The target was a transposase IS111A/IS1328/IS1533 N-terminal domain-containing protein from Yersinia enterocolitica, and the sequence used may represent a single domain of it. The binder was a 124-residue nanobody.

Target sequence: MKVSTLGIDLAKNVFQLHGVGCNGQTVLKKKLTRDKFLPFLMQLEPCLIGMEACASSHHFARVLRQYGHEVKLIPPQYVKPYVKR

Starting nanobody: EVQLVESGGGVVQPGGSLRLSCAASGFTFRGRVLNWYRQAAGIERELIASIGSEGYLLYADSVKGRFTISRDNSENTMYLQMNSLRAEDTGLYYCVKLNTRRERRRSGSPFLHWGQGTLVTVSS

Backbone model:
């Protein structure tokens, strides 16, 4: 099962991963702690990764690019308002 | 032909040290992502240390502070310095190369290329 595009939500203590295949179907849903996040992605076959631009995400992007991933940092003006309180 | 040849394994007492080497040939060594994996009997292979294309270092929690990954581009060799060894460090240690997108496209290579492994036994 191959991940084509991976969305990553960077919460305080948990990284939420949503991976989709070439047809847009969900093929991966995973919650990882900070300590398991990079080791998991270093072992994942390279794919397109999207995450919100912030200070911590720039660090992760630099690391993940070394391992062959194509990382897109999404500016805040493009982030959809998913969270309704 | 890509080759990864591990050496330096052996029998050592708890608290001892070993230095593993991975001699590489058949590809441009500089800038490649290189990993050490280990496998204890009856357990899946575990990523224990990684060195990224621009030198990012990652270690499994179980080995942080005790193991050091490094590379010498002039000798086409990756190393794993293992200090303060424990019984649970016993296992077969593999050198692993991540193939680049270009390499996979040109040669049909899989994502990972594995060495043959070198055995480390920590016992009193």
């Amino acid at each position: 099962m191959k991940v084509s595009t991976l969305g990553i939500d960077l919460a305080k203590n948990v990284f939420q991963l949503h991976g989709v295949g070439c047809n847009g179907q969900t093929v991966l849903k995973k919650k990882l702690t900070r300590d398991k996040f990079l080791p998991f992605l270093m072992q994942l076959e390279p794919c397109l990764i999207g995450m919100e631009a912030c200070a911590s995400s720039h660090h992760f992007a630099r690391v993940l690019r070394q391992y062959g991933h194509e990382v897109k940092l999404i500016p805040p003006q493009y982030v959809k308002p998913y969270v309704k309180r | 032909e890509v080759q990864l040849v591990e050496s330096g394994g052996g029998v050592v007492q708890p608290g001892g040290s070993l230095r593993l080497s991975c001699a590489a040939s058949g590809f441009t060594f500089r800038g490649r992502v290189l990993n050490w994996y280990r496998q204890a009997a009856g357990i899946e292979r575990e990523l224990i240390a990684s060195i990224g294309s621009e030198g990012y270092l990652l270690y499994a929690d179980s080995v942080k502070g005790r193991f050091t990954i490094s590379r010498d581009n002039s000798e086409n060799t990756m190393y794993l310095q293992m200090n303060s060894l424990r019984a649970e460090d016993t296992g077969l240690y593999y050198c692993v190369k991540l193939n680049t997108r270009r390499e996979r496209r040109r040669s049909g290579s899989p994502f990972l290329h594995w060495g043959q492994g070198t055995l480390v036994t920590v016992s009193s």

The site comprised the target's helical residues Asp35, Leu38, Pro39, Met42, Gln43, His59, Val63, Gln66 and Tyr67, together with loop residues Leu44, Glu45 and Pro46. Numbering is sequential along each chain and follows no antibody scheme, and all mutations were made in the binder. Every structure and binding effect described here was computed, not measured.

Trial 1 combined p.Val33Leu, p.Gly52Ile and p.Tyr56Trp. The binder's Val33 and Gly52 had contacted target Tyr67, while its Tyr56 lay against target Met42 and Val63 and made a backbone hydrogen bond to target Gln66. In the starting design, these mutations seemed strongly unfavorable to predicted binding. No reliable pose emerged, possibly because the larger side chains crowded the interface.

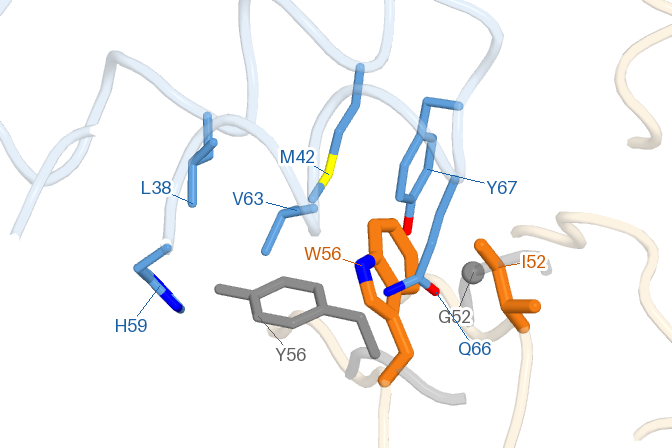
Mutations p.Tyr56Trp and p.Gly52Ile are laid onto the earlier pose, with old side chains gray, new ones orange and target residues, including Met42, Val63 and Tyr67, blue. Each close-up shows one of several predicted models, with close polar atoms joined by dashes; the text follows the consensus of the predictions, so the two can differ.

Trial 2 introduced p.Phe111Tyr in CDR3, where the phenylalanine had rested on target Leu44, Glu45 and Pro46. The prediction: a worse binder than the start. The variant could not be placed with confidence. Since only a hydroxyl was added, this loop may accommodate a polar ring tip poorly.

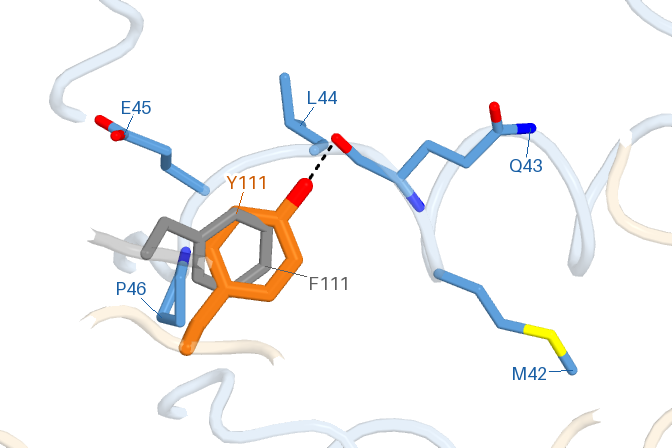
Mutation p.Phe111Tyr is shown beside target Leu44, Glu45 and Pro46.

Trial 3 made p.Ser53Arg, p.Glu54Arg and p.Leu58Met in CDR2. The serine and glutamate had hydrogen-bonded to target Gln66, and the leucine had covered target Leu38, Pro39 and Met42. The consequence for modelled binding was a steep decline from the start. The pose was uncertain, and adjacent arginines may have been too bulky or mutually repulsive for this loop.

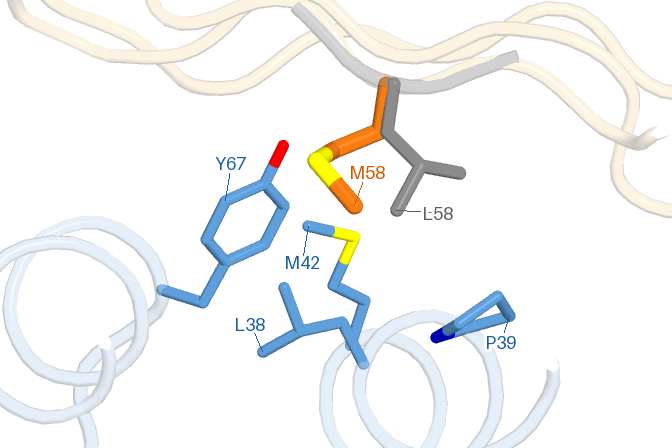
Mutation p.Leu58Met is laid onto the earlier pose near target Leu38, Pro39 and Met42.

Trial 4 paired p.Tyr56Leu with p.Leu58Met, replacing residues that had both leaned on target Met42. Placed in the best design so far, the pair appeared highly unfavorable to computed binding. No dependable contacts could be assigned. Both replacements were hydrophobic, suggesting that this patch required a particular shape as well as nonpolar character.

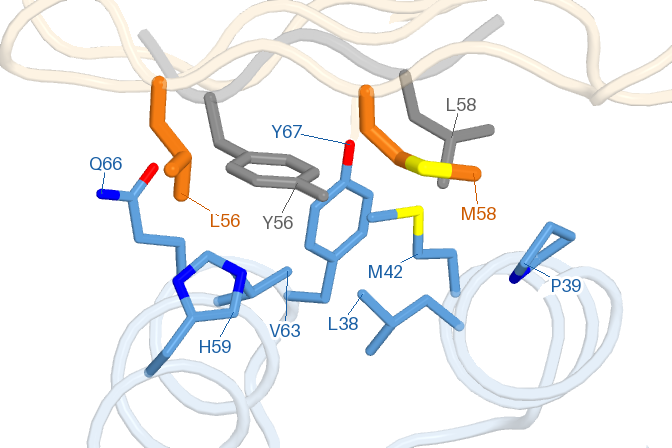
Mutations p.Tyr56Leu and p.Leu58Met are shown with target Pro39, Met42 and Val63.

Trial 5 applied p.Ser53Ala and p.Glu54Gly to residues that had pressed against target Gln66 and hydrogen-bonded to it. The computed result: a far worse binder than the start. The binding mode was unresolved. Loss of the serine hydroxyl, greater flexibility from glycine, or both could have loosened the hold on that glutamine.

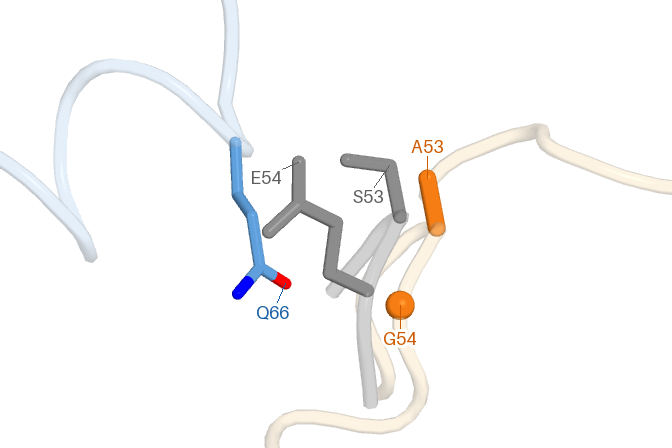
Mutations p.Ser53Ala and p.Glu54Gly are shown beside target Gln66.

Trial 6 joined p.Ser53Asp to p.Tyr56Phe. The serine had bonded to the backbone of target Gln66, and the tyrosine had covered target Met42 and Val63. With this pair, predicted binding worsened greatly against the start, and no trustworthy pose remained. Aspartate normally cannot donate a hydrogen bond as serine does, although the missing tyrosine hydroxyl may also have mattered.

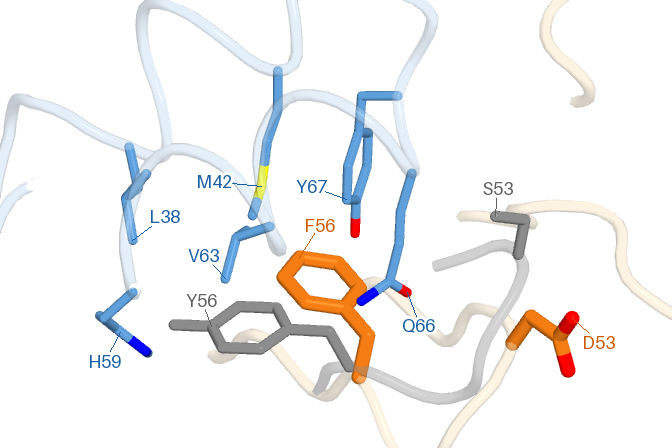
Mutations p.Tyr56Phe and p.Ser53Asp are laid onto the earlier pose near target Met42, Val63 and Gln66.

Trial 7 combined p.Val33Gln in CDR1 with p.Ser53Asp, at positions that had touched target Tyr67 and Gln66, respectively. In the best design so far, they seemed severely detrimental to modelled binding. The complex was poorly defined. Burying a new amide or carboxylate without a suitable partner could have been costly.

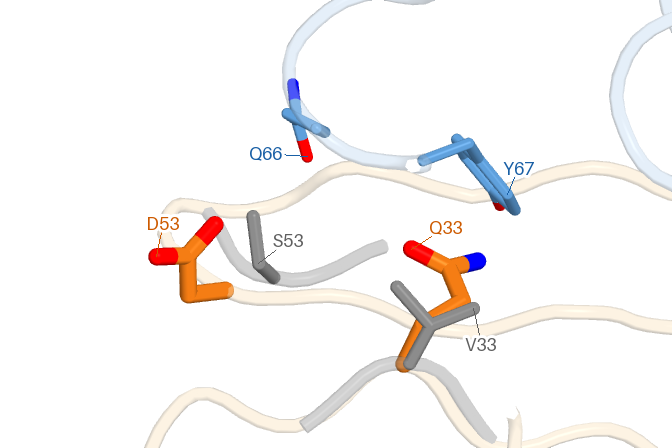
Mutations p.Ser53Asp and p.Val33Gln are laid onto the earlier pose beside target Gln66 and Tyr67.

Trial 8 made p.Phe29Ile at a CDR1 position with no persistent target contact. The prediction: a better binder than the start. Isoleucine formed no lasting contact either, so the contacts did not explain the gain, though altered packing within CDR1 was possible. The mutation was carried forward.

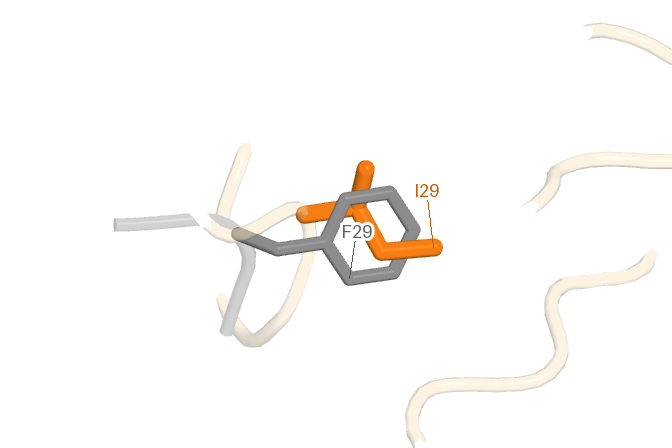
Mutation p.Phe29Ile is shown with no target residue near enough to draw.

Trial 9 introduced p.Ser50Asp, p.Glu54Asp and p.Arg104Ala. The serine had hydrogen-bonded to target Tyr67, the glutamate had engaged target Gln66, and the arginine had grazed target Glu45 and Pro46. Their joint consequence was a large fall in predicted binding from the trial 8 design. No pose was secure, perhaps partly because a charge beside the target's aromatic ring was difficult to bury.

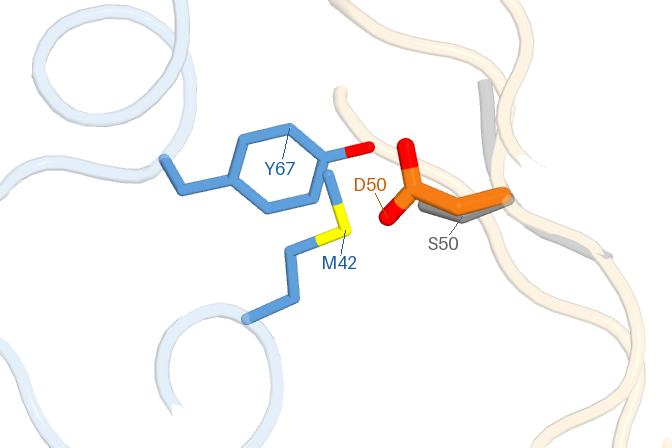
Mutation p.Ser50Asp is laid onto the earlier pose near target Met42 and Tyr67.

Trial 10 comprised p.Ser50His, p.Ser53Asp and p.Gly55Arg. The serines had bonded to target Tyr67 and Gln66, respectively, and the glycine had brushed the latter. Added to the best design so far, the set appeared very unfavorable to computed binding. Its placement was unreliable, and these small residues may have occupied spaces too tight for larger ones.

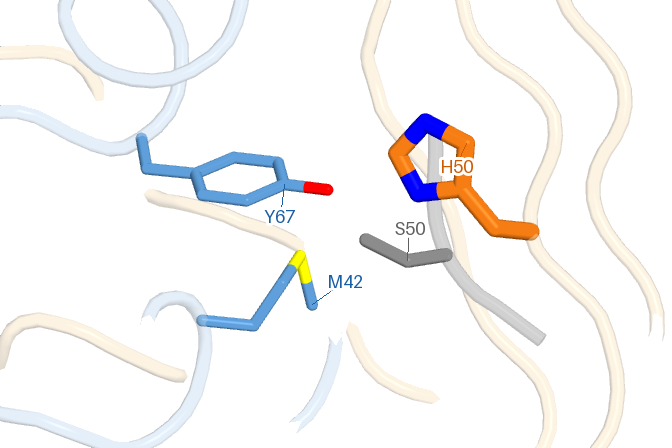
Mutation p.Ser50His is shown with target Met42 and Tyr67.

Trial 11 paired p.Glu54Thr with p.Phe111Arg, altering residues that had lain against target Gln66 and the target's Leu44 to Pro46 loop, respectively. The modelled outcome: a much worse binder than the best design so far. New contacts could not be established. Branching at the first position or charge at the second might each have disturbed the fit.

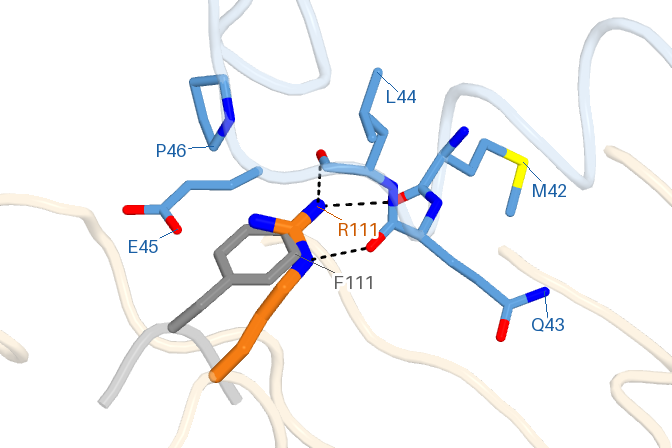
Mutation p.Phe111Arg is shown beside target Leu44, Glu45 and Pro46.

Trial 12 combined p.Ile29Val, p.Leu58Tyr and p.Ser109Gly. Only the leucine had consistently touched the target, at Leu38, Pro39 and Met42. With this set, predicted binding improved over the trial 8 design, and all three mutations were retained.

The binder's Tyr58 lay against target Pro39 and Met42 but no longer Leu38. Elsewhere, binder Gly55 gained a backbone hydrogen bond to target Gln66, binder Leu98 met target Tyr67, and binder Phe111 reached target Gln43. Aromatic rings pack well against proline and methionine, making the tyrosine a plausible contributor, but its effect was not isolated.

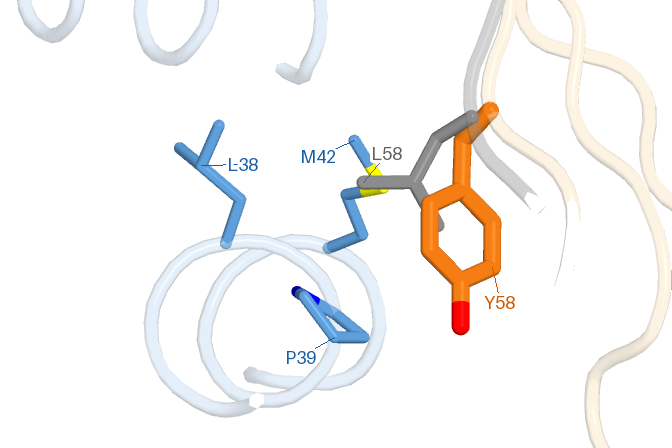
Mutation p.Leu58Tyr is shown with target Leu38, Pro39 and Met42.

Trial 13 made p.Gly55His, p.Tyr56Gln and p.Phe111Gly. The glycine had bonded to target Gln66, the tyrosine had covered target Met42 and Val63, and the phenylalanine had spanned target Gln43 to Pro46. In the trial 12 design, these mutations seemed strongly unfavorable to predicted binding. No convincing pose was found, probably because much of the aromatic contact surface had been removed.

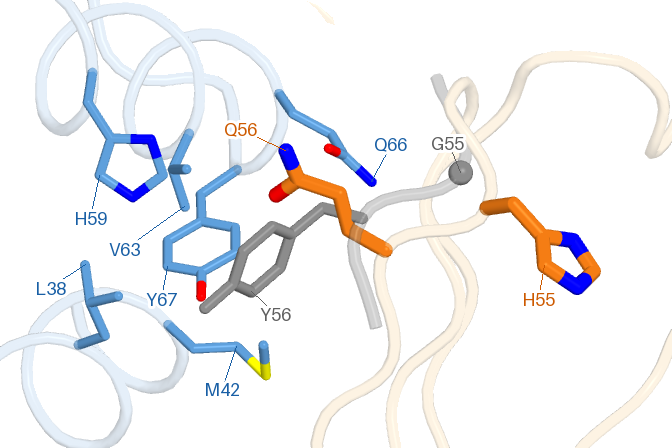
Mutations p.Tyr56Gln and p.Gly55His are shown near target Met42, Val63 and Gln66.

Trial 14 introduced p.Leu112Ile at a CDR3 position lacking sustained target contact. The prediction: a worse binder than the best design so far. Isoleucine also made no regular contact, but binder Leu98 lost target Tyr67, binder Phe111 lost target Gln43, and binder Arg104 approached the similarly charged target Lys2. Branching closer to the backbone may have repositioned CDR3.

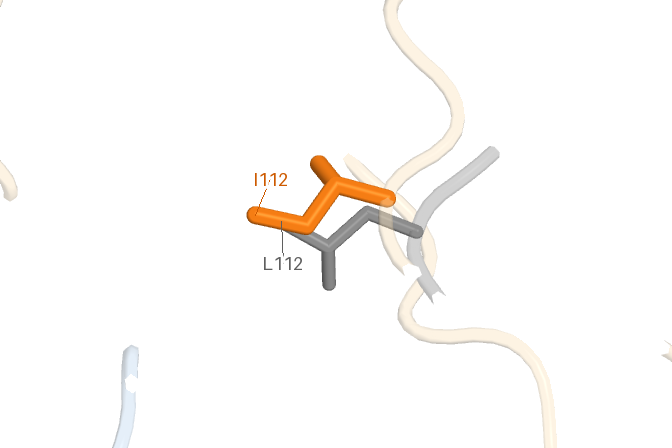
Mutation p.Leu112Ile is shown with no target residue within drawing range.

Trial 15 made p.Tyr56Gly alone, removing the ring that had rested on target Met42 and Val63. The consequence for computed binding was a drop far below the best design so far. The pose became uncertain. Because glycine could in principle keep the backbone bond to target Gln66, the loss pointed to the ring's packing or its support of the loop.

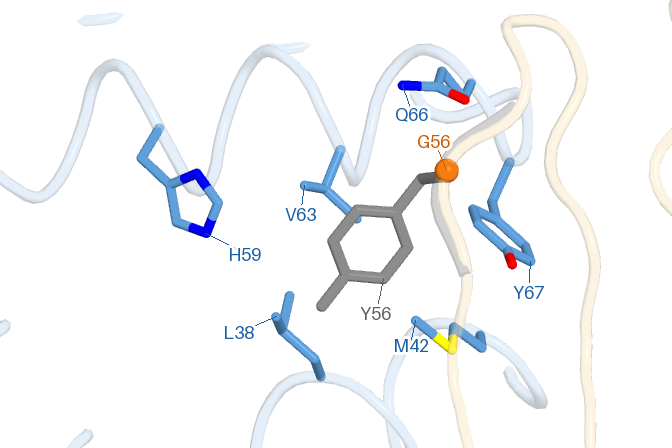
Mutation p.Tyr56Gly is laid onto the earlier pose near target Met42, Val63 and Gln66.

Trial 16 made p.Glu54Asp alone, shortening a residue that had lain along target Gln66 and bonded to it through its own backbone. In the best design so far, this appeared highly unfavorable to modelled binding, and no dependable pose resulted. Charge was conserved, so side-chain length or backbone preference was the likelier cause.

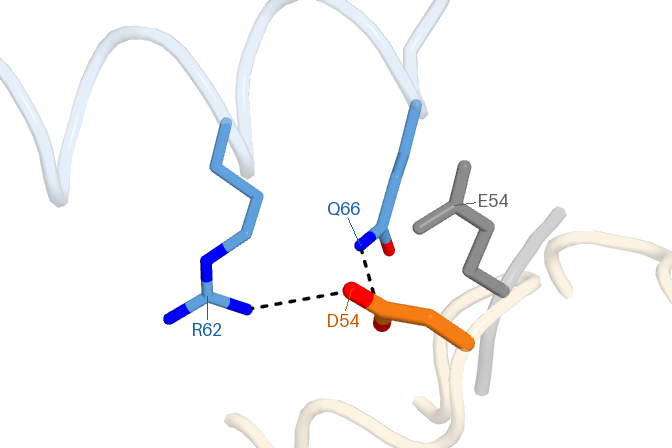
Mutation p.Glu54Asp is shown beside target Arg62 and Gln66.

Trial 17 combined p.Ser50Thr, p.Tyr56Ile and p.Tyr58His. The serine had bonded to target Tyr67, while the tyrosines had together covered target Pro39, Met42 and Val63. The computed result: a far worse binder than the best design so far.

The pose shifted. Binder Thr50 only skimmed target Met42 and Tyr67, binder Ile56 met target Arg62 and Gln66, and binder His58 touched target Leu38 and hydrogen-bonded to target His59. Although other contacts formed, the binder's framework residues Tyr37 and Leu47 lost target Gln43. The new arrangement apparently did not compensate for the interactions it displaced.

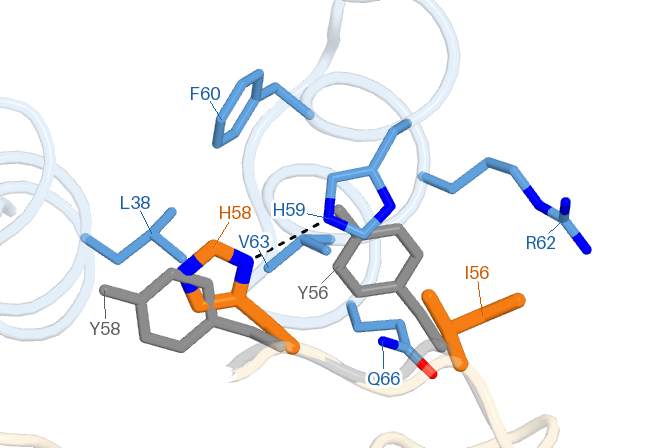
Mutations p.Tyr56Ile and p.Tyr58His are shown near target Leu38, His59, Arg62 and Gln66, with the old binder laid onto the new pose.

Trial 18 paired p.Leu98His with p.Gly109Ile in CDR3. The leucine had touched target Tyr67, whereas the glycine had no stable target partner. With this pair, predicted binding improved over the trial 12 design, and both mutations were kept. Binder His98 stayed against target Tyr67, binder Ile109 made no lasting contact, and binder Phe111 lost target Gln43. Histidine may have offered better ring packing, or isoleucine may have stiffened the loop, but the effects could not be separated.

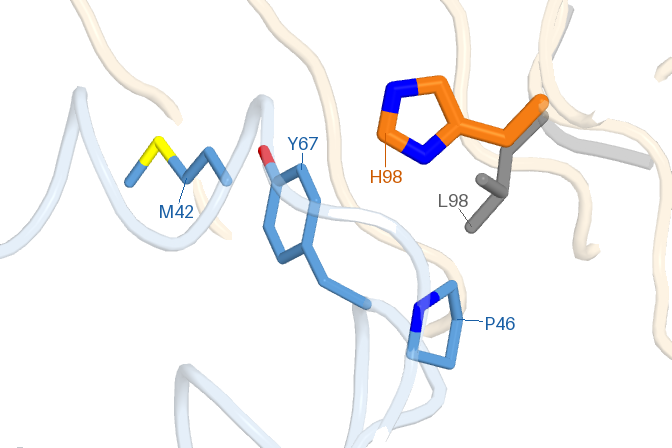
Mutation p.Leu98His is shown with target Met42, Pro46 and Tyr67.

The trial 18 design was the best overall, with a confidently modelled interface and predicted binding far better than that of the start. It differed from the start by p.Phe29Val, p.Leu58Tyr, p.Leu98His and p.Ser109Ile.

Final nanobody: EVQLVESGGGVVQPGGSLRLSCAASGFTVRGRVLNWYRQAAGIERELIASIGSEGYLYYADSVKGRFTISRDNSENTMYLQMNSLRAEDTGLYYCVKHNTRRERRRSGIPFLHWGQGTLVTVSS

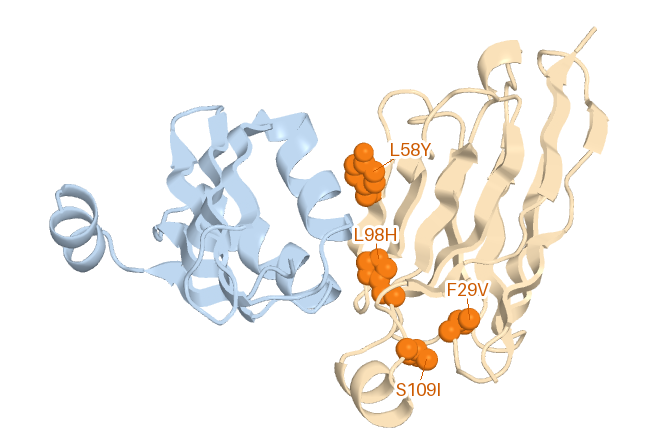
The whole final complex is shown with the target pale blue, the binder pale orange and the side chains that differ from the start as orange spheres.

Taken together, the predictions favored a binder whose CDR2 covered the target's helices with aromatic rings, Tyr56 over target Met42 and Val63 and Tyr58 over target Pro39 and Met42. The binder's stretch from Ser53 to Tyr56 held target Gln66 through hydrogen bonds involving the backbone, with glutamate preferred to aspartate at position 54. Around target Tyr67, the best design placed a small hydrophobic Val33, a hydrogen-bonding Ser50 and the ring of His98. Its framework Tyr37 and Leu47 held target Gln43, its nonpolar Phe111 covered the target loop, and its Arg104 formed a salt bridge with target Glu45.

Single mutations gave the clearest support for keeping the binder's Glu54, Tyr56, Phe111 and Leu112, and for a smaller aliphatic residue in place of Phe29. Positions 29 and 112 indicated that residues without lasting target contacts could still affect predicted binding, while Val29, Tyr58, His98 and Ile109 were supported only in combination. The predictions disfavored removing the ring at position 56, shortening residue 54 or adding a hydroxyl at position 111, as well as every tested combination that put bulk or charge at the small CDR2 positions 50, 52, 53 and 55.